A tyrosine on a loop of the target, the UPF0398 protein NCTC10713_01148, stands out at this binding site, where the first and third helices of a 71-residue minibinder meet around it.

Target sequence: MVSVLIVGYRNFDLGIFNDKDPRIKIIKKAIQRDLTRLLEEGAEWLIFTGNLGFEVWTLEVAKELQQDYDFQIATIFTFENQGESWNEANQEKLSRFKQVDFVKYAYPHYENPSQFRDYNHFLLSNTDGAYIFYDEENETNLKHLYQMMKKQEQYFIKQLTFDDLNEVAENFSEN

Starting binder sequence: SHMELLNKLLEIARKSYEEFLKYLNAGPEAYAKALAEFGGSLDTAKQILLANGVTEDDADEDIEVIEIYIF

Modelled complex:
């Protein structure tokens, strides 16, 4: 697997709005374990969409791992104008997704829902698999992309769930 | 038009999100209530889209777009 799409819950989907929330350390520990395995299995590209939450935490871990592994980071934004009205803290996080090896914008702005469906198809057609933080018991609009992944032949899915996080939290507390 | 409706819903959602942000450092009960009220405002936006003939799938994409633009 050469290119890995990175998608997941946003911080507000999880109720995490403080960067010091102890859940973030647990999530990043799981991310470090999972990304290291993906890189050791041959991942060469990590592909982001520029969303808050899981993608920000994964980007943080990915940039640390670039010191030890040879891989590239890309961000494919949906819209050129996304985030223009975000608050300064969130715009700073958005800017980190521009400080990567490759940046592309799919559209200048939103016009209709078909753009999102076409964007999702583009993401899946141009990646070999995904690392996704999504749990079917906690449904969000990410369900649409998740269902498309599951229907795509020979598409690898590495899924992070709340059960995985509980296991990581138990081991983290013991250490 | 659909875009005129969506722009109005986006503005309402933006104001609701700004109100929620005032509670980020509130106690856990006030925070949970404010978060639920913001989530309720997005639910209301979706119901308005459906009432105006937008399909469920299109309304879900419209709500995601609102979120992309207001955070």
């Amino acid at each position: 697997m050469v290119s890995v799409l990175i998608v997941g819950y946003r911080n507000f989907d999880l109720g995490i709005f403080n960067d010091k929330d102890p859940r973030i350390k647990i999530i990043k520990k799981a991310i470090q374990r999972d990304l290291t395995r993906l890189l050791e299995e041959g991942a060469e590209w990590l592909i982001f969409t520029g969303n808050l939450g899981f993608e920000v935490w994964t980007l943080e871990v990915a940039k640390e791992l670039q010191q030890d592994y040879d891989f590239q980071i890309a961000t494919i934004f949906t819209f050129e104008n996304q985030g223009e009205s975000w608050n300064e803290a969130n715009q700073e996080k958005l800017s980190r997704f521009k400080q990567v090896d490759f940046v592309k914008y799919a559209y200048p702005h939103y016009e209709n829902p078909s753009q999102f469906r076409d964007y999702n198809h583009f993401l899946l057609s141009n990646t070999d698999g995904a690392y996704i933080f999504y749990d079917e018991e906690n449904e969000t609009n990410l369900k649409h992309l998740y269902q498309m992944m599951k229907k795509q032949e020979q598409y690898f899915i590495k899924q992070l769930t709340f059960d995985d996080l509980n296991e990581v939290a138990e081991n983290f507390s013991e250490n | 038009s659909h875009m005129e409706l969506l722009n109005k819903l986006l503005e309402i959602a933006r104001k609701s999100y700004e109100e929620f942000l005032k509670y980020l450092n509130a106690g856990p009960e006030a925070y949970a209530k404010a978060l639920a009220e913001f989530g309720g405002s997005l639910d209301t936006a979706k119901q308005i889209l459906l009432a105006n003939g937008v399909t469920e799938d299109d309304a879900d994409e419209d709500i995601e777009v609102i979120e992309i633009y207001i955070f």

That tyrosine is Y110. The binder's third helix also runs past target F79, W86, P113 and F116, while a separate cluster of binder side chains gathers around target F17. All structures and outcomes here are computed rather than measured, so real binding may differ. Each variant is compared with the reference, the best design so far, beginning with the starting binder.

## Variant 1: I68L

What happens when I68, in the binder's third helix, becomes its isomer leucine?

Result: I68L leaves predicted binding about the same. The side chain stays against target Q82 and trades contact with F116 for F79, while the backbone hydrogen bond to W86 persists. Binder F71 also gains a backbone hydrogen bond with target N87. One nonpolar contact seems to stand in for another, and the reference keeps I68.

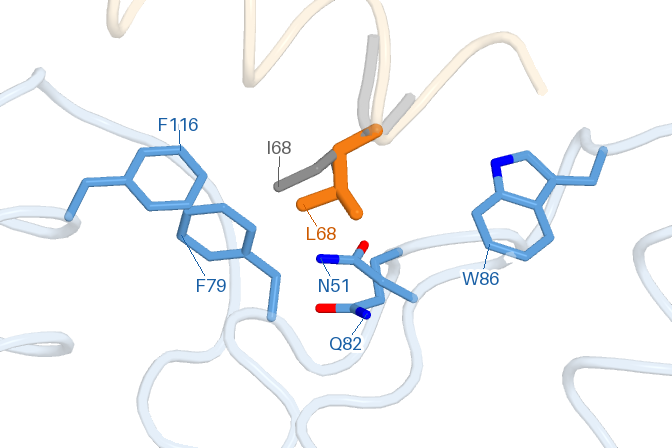
I68L, with the old side chain in gray, the new one in orange, and target residues including F79, Q82, W86 and F116 in blue. Only one of the repeated predictions is pictured each time, with dashes for its possible hydrogen bonds; a bond that most other predictions lack is treated as absent in the text.

## Variant 2: Y69F

Does the hydroxyl group of Y69, the next residue along the binder, matter?

Result: Y69F is computed to be roughly neutral. Tyrosine lies against target F79, N81, Q82 and Y110, with hydrogen bonds to N81 and the Y110 backbone. Phenylalanine loses those bonds but retains the packing against F79 and N81 and a backbone hydrogen bond to S85. The hydroxyl appears dispensable, although the reference stays as it is.

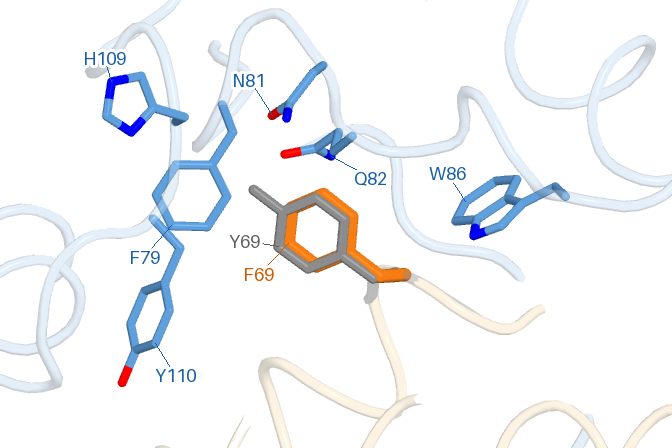
Y69F beside target F79, N81, Q82 and Y110.

## Variant 3: Y69L

How does leucine, nonpolar but without a ring, fare at binder position 69?

Result: The Y69L variant is predicted to bind more weakly and is set aside. It cannot be placed reliably on the target, so there are no new contacts to interpret. The contrast with phenylalanine suggests that a flat ring suits the surface at target F79 and N81 better than a branched chain.

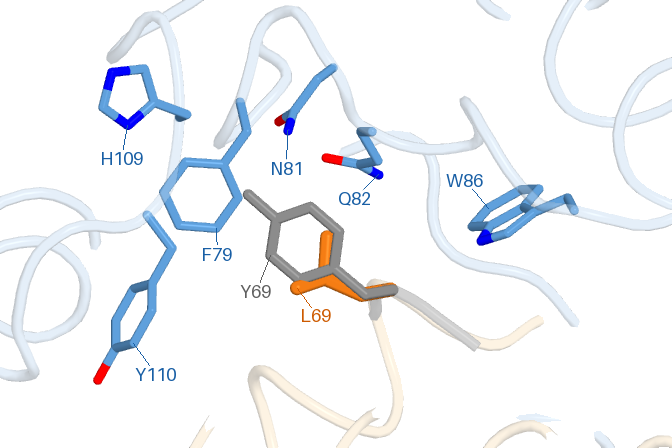
Y69L with target F79, N81, W86 and Y110.

## Variant 4: E61F

What follows when the charged E61 in the binder's third helix becomes phenylalanine?

Result: E61F is computed to be unfavorable, and the reference is unchanged. Glutamate rests against target P113 and F116, whereas the variant's binding arrangement is too uncertain to describe. A large, rigid ring may fit poorly here, but no contacts are available to confirm that.

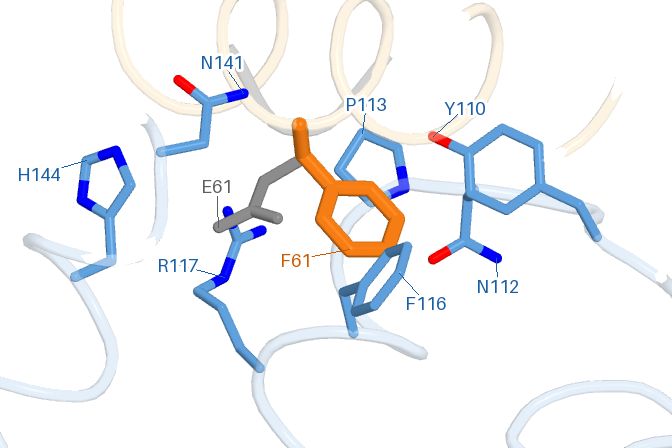
E61F, laid onto the earlier design's pose, near target P113, F116 and R117.

## Variant 5: E61I

What does isoleucine do at the same binder position?

Result: With E61I, the binder is predicted to bind far more tightly. Isoleucine keeps the contacts with target P113 and F116 and adds packing against R117. Elsewhere, binder Y31 loses its hydrogen bond to the target G15 backbone, and binder F71 loses contact with target W86.

Proline and phenylalanine offer a nonpolar surface, where burying a charge is costly. Isoleucine probably removes that cost while being compact enough to fit where an aromatic ring may not. This variant becomes the reference.

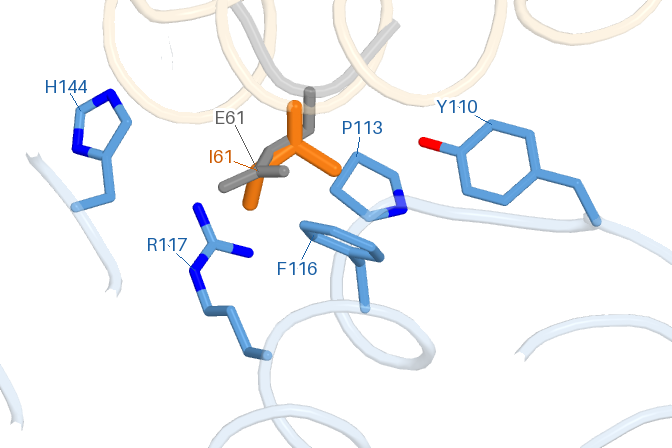
E61I among target Y110, P113, F116 and R117.

## Variant 6: D58Y

One helical turn earlier in the binder, what is the effect of exchanging D58 for tyrosine?

Result: D58Y is computed to be strongly unfavorable. Aspartate touches target P113 and forms a salt bridge with R117, while tyrosine preserves only the P113 contact. Losing the charge pair is the likely cause, and the reference retains D58.

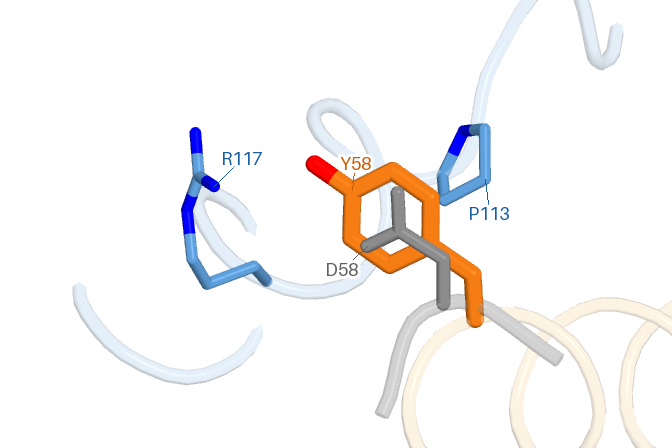
D58Y next to target P113 and R117.

## Variant 7: Y69L with I61

How does leucine at position 69 behave now that the binder carries I61?

Result: The Y69L variant is again predicted to bind more weakly and is not kept. Leucine only grazes target N81, S85 and W86, giving up the tyrosine's packing against F79, Q82 and Y110 along with its hydrogen bonds. It appears to lack the reach and flat face needed to fill this space.

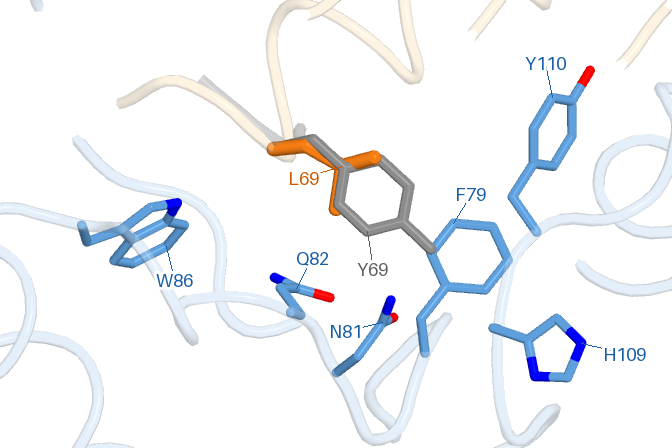
Y69L in the I61 binder, with target F79, N81, Q82 and Y110.

## Variant 8: D58F

What happens when binder D58 becomes phenylalanine, a ring with no hydroxyl?

Result: The binder carrying D58F is predicted to bind far more weakly. As with tyrosine, contact with target P113 survives and the salt bridge to R117 disappears. Together these replacements point to the value of the negative charge, though both also add bulk, which may contribute. D58 stays.

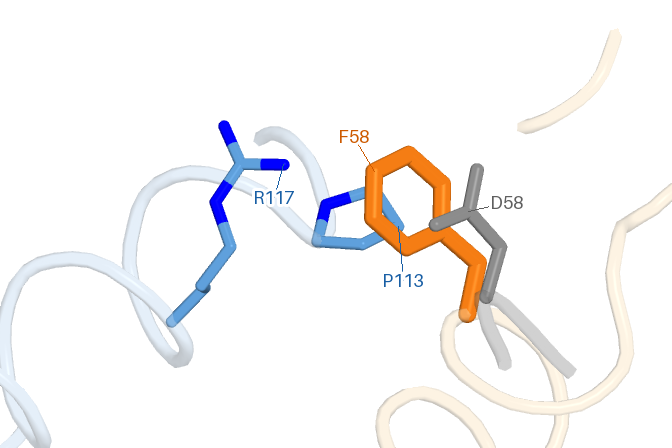
D58F alongside target P113 and R117.

## Variant 9: Y69H

Can histidine, a smaller and more polar ring, take the place of binder Y69?

Result: Y69H is computed to be unfavorable. Of the tyrosine's contacts, only the backbone hydrogen bond to target S85 remains. Binder V65 also loses target F79, although binder D60 and I61 gain packing on target N141 and Y110, respectively. Aromatic character alone seems insufficient, with the larger, less polar ring of tyrosine or phenylalanine preferred. The reference keeps Y69.

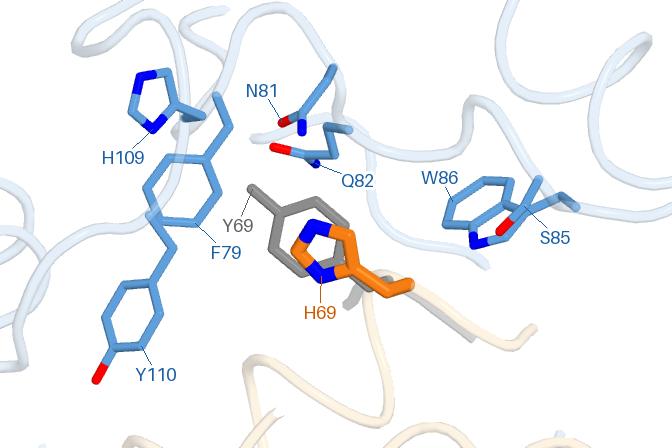
Y69H near target F79, N81, S85 and Y110.

## Variant 10: F20R

In the binder's first helix, what does replacing F20 with arginine do?

Result: The F20R variant is predicted to bind more weakly. Phenylalanine lies against target F17, but arginine finds no lasting partner. Binder L24 loses F17 as well, while binder A32 picks it up. A flexible, charged side chain probably unsettles the nonpolar cluster around this target ring, and F20 is retained.

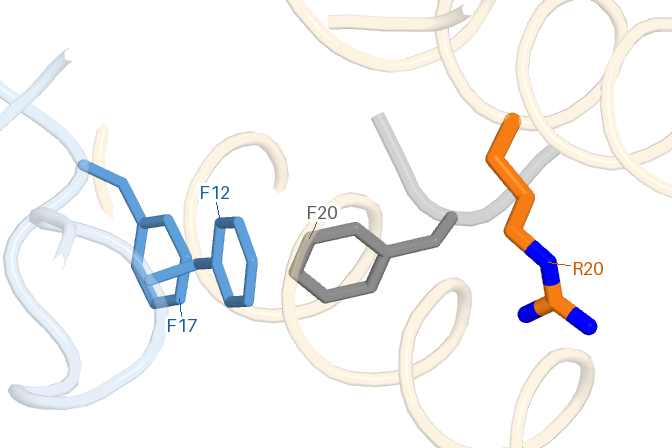
F20R with target F12 and F17.

## Variant 11: F71Q

What changes when the binder's last residue, F71, becomes glutamine?

Result: F71Q is computed to be favorable. Phenylalanine contacts target F12 and makes a backbone hydrogen bond to N90. Glutamine keeps these, adds packing against L52 and W86, and forms hydrogen bonds with N51 and the L52 backbone. Binder Y17 and I70 also come into contact with target F17 and F12, respectively.

The slimmer side chain seems to settle more closely against target L52 and W86, although this variant cannot separate fit from hydrogen bonding. It becomes the reference, now carrying I61 and Q71.

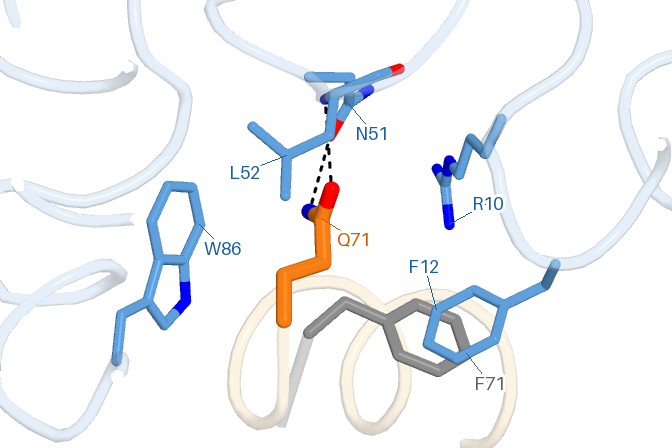
F71Q among target F12, N51, L52 and W86.

## Variant 12: F20E

How does a negative charge, glutamate, fare at binder position 20?

Result: With F20E, the binder is predicted to bind more weakly. Glutamate makes no stable contact in place of the ring's packing on target F17. Binder Y31 gains contact with F17, but binder Y17 loses it, and binder F38 parts from target F12. Since either charge is unfavorable, lost nonpolar packing is the simplest explanation. The reference keeps F20.

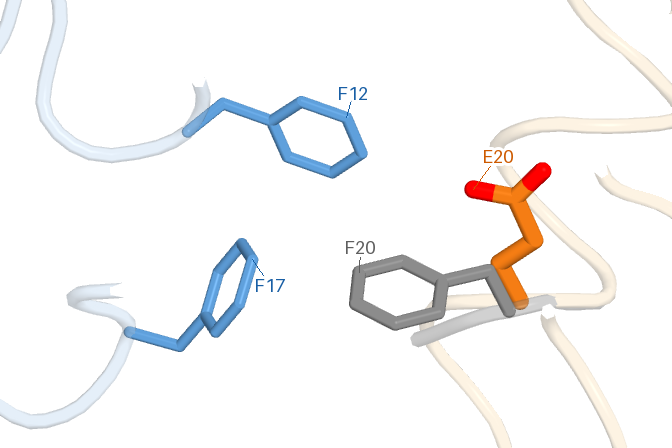
F20E beside target F12 and F17.

## Variant 13: Q71P

What if the binder ends in proline instead of glutamine?

Result: Q71P makes little difference to predicted binding. Proline gives up the hydrogen bonds to target N51, L52 and N90 and the contact with F12. It still rests against L52 and W86, and its backbone bonds to that of N87. This suggests that the packing shared by glutamine and proline matters more than glutamine's particular hydrogen bonds. Q71 remains in the reference.

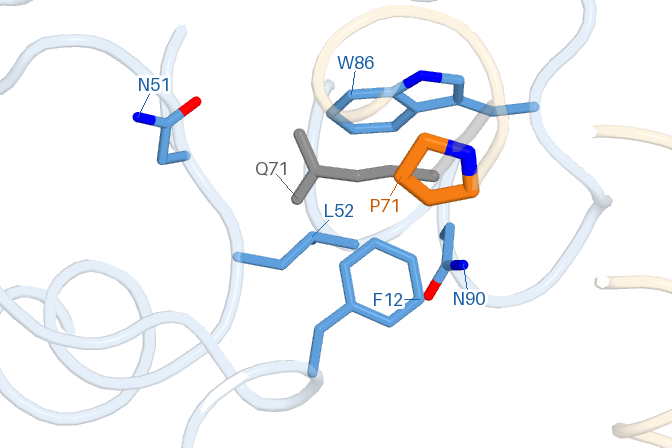
Q71P with target N51, L52, W86 and N90.

## Variant 14: I68Y

How does the interface respond to tyrosine in place of binder I68?

Result: I68Y is computed to be highly unfavorable. Tyrosine leaves target F116 but adds packing against F79 and W86 and a hydrogen bond to Q82. Its neighbors rearrange: binder V65 and Y69 both lose target F79, and V65 takes over from binder E64 on target F116.

Leucine also leaves F116, with no predicted penalty, so the likelier problem is that the bulky ring displaces its neighbors. Extra contacts at one residue need not help the whole interface, and I68 stays.

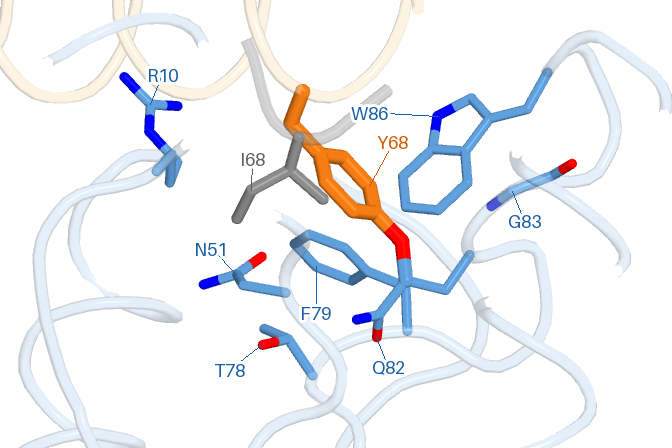
I68Y among target F79, Q82 and W86.

## Variant 15: D60L

What is the effect of turning D60, in the binder's third helix, into leucine?

Result: The D60L variant is predicted to bind about as tightly as the reference. Aspartate's backbone forms a hydrogen bond to target N141, which leucine merely brushes. Neither that bond nor the charge appears essential at this position. The replacement is not carried forward.

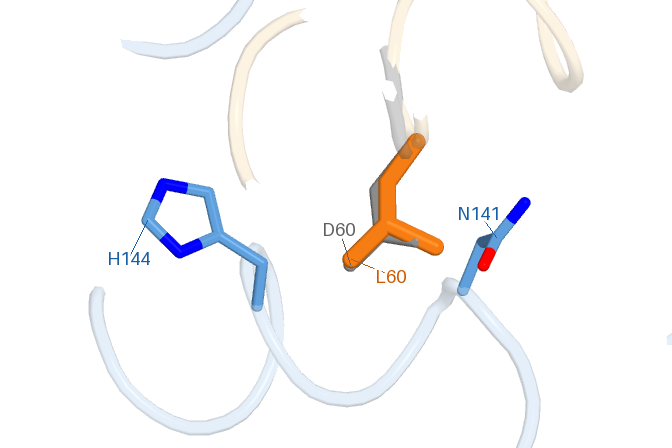
D60L near target N141 and H144.

## Variant 16: I12E

What follows when I12, in the binder's first helix, becomes glutamate?

Result: I12E is computed to be essentially neutral. Neither side chain has a persistent contact with the target, which probably explains the tolerance. Nearby, binder R14 loses its hydrogen bond to target S85 without evident cost. The reference is unchanged.

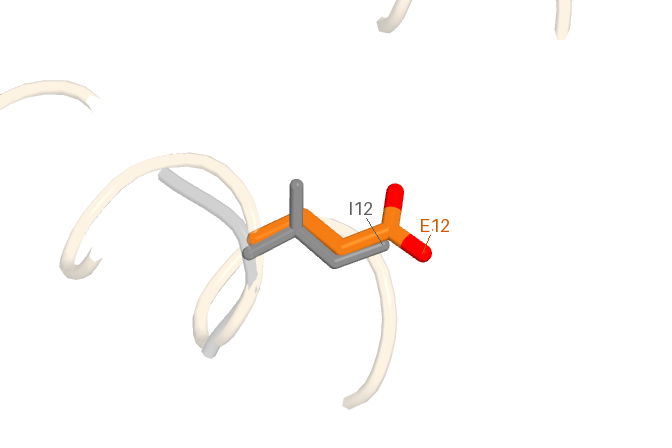
I12E, with no target residue close enough to be drawn.

## Variant 17: D60Y

What does a large aromatic residue, tyrosine, do at binder position 60?

Result: Predicted binding is little changed by D60Y. Tyrosine keeps the backbone hydrogen bond to target N141 and adds packing against N141 and H144. Meanwhile, binder R14 loses its bond to target S85, and binder I70 its contact with target F12. These changes may offset one another or simply matter little. The reference keeps D60.

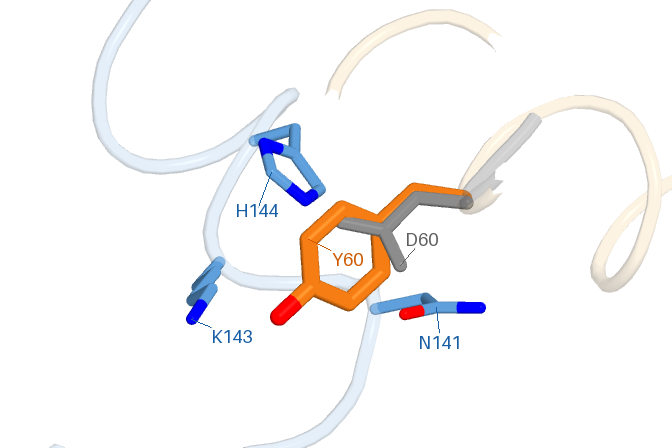
D60Y beside target N141, K143 and H144.

## Variant 18: L6F

How does phenylalanine compare with L6 in the binder's first helix?

Result: The L6F variant is predicted to bind more tightly and becomes the reference. Both side chains lie against target Y110, but a ring may offer that tyrosine a broader surface. Binder Y31 also gains contact with target F17, and binder V65 with target F116. These latter contacts appear in unfavorable variants too, so they are unlikely to explain the gain alone.

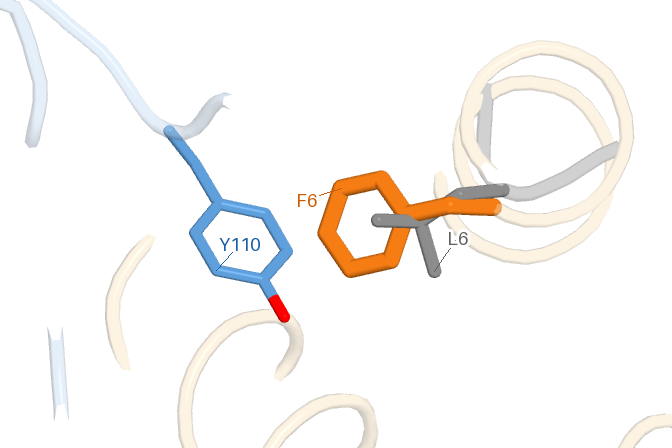
L6F next to target Y110.

## The overall best design

The best design combines E61I, F71Q and L6F. It is predicted to bind far more tightly than the starting binder, and its interface is modelled with confidence.

Final binder sequence: SHMELFNKLLEIARKSYEEFLKYLNAGPEAYAKALAEFGGSLDTAKQILLANGVTEDDADIDIEVIEIYIQ

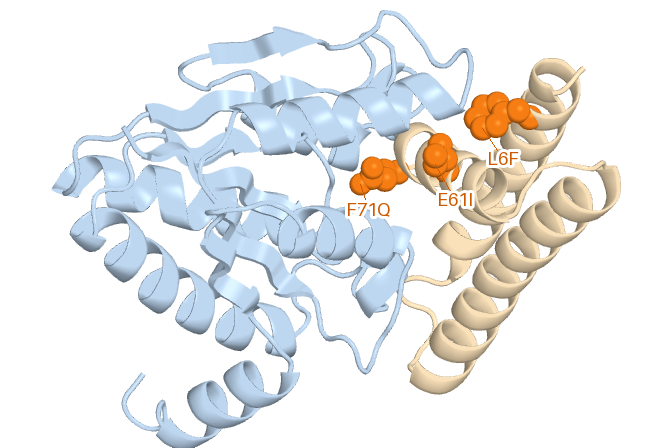
The whole final complex, with the target in pale blue, the binder in pale orange, and the side chains changed by L6F, E61I and F71Q as orange spheres.

## What this target wants from a binder

The predictions favor an interface carried mainly by the binder's third helix. Position 61 does best with a compact nonpolar side chain, isoleucine, against target P113 and F116, and position 58 with aspartate paired to target R117. Binder position 68 suits isoleucine or leucine, while position 69 calls for a tyrosine or phenylalanine ring against target F79 and N81. At position 71, glutamine or proline fits against target L52 and W86.

In the first helix, the predictions favor phenylalanine at positions 6 and 20, meeting the rings of target Y110 and F17. Binder positions 12 and 60 tolerate the replacements tried.

The computed outcomes argue against bulky aromatic residues at binder positions 58, 61 and 68, leucine or histidine at 69, and a charge of either sign at 20.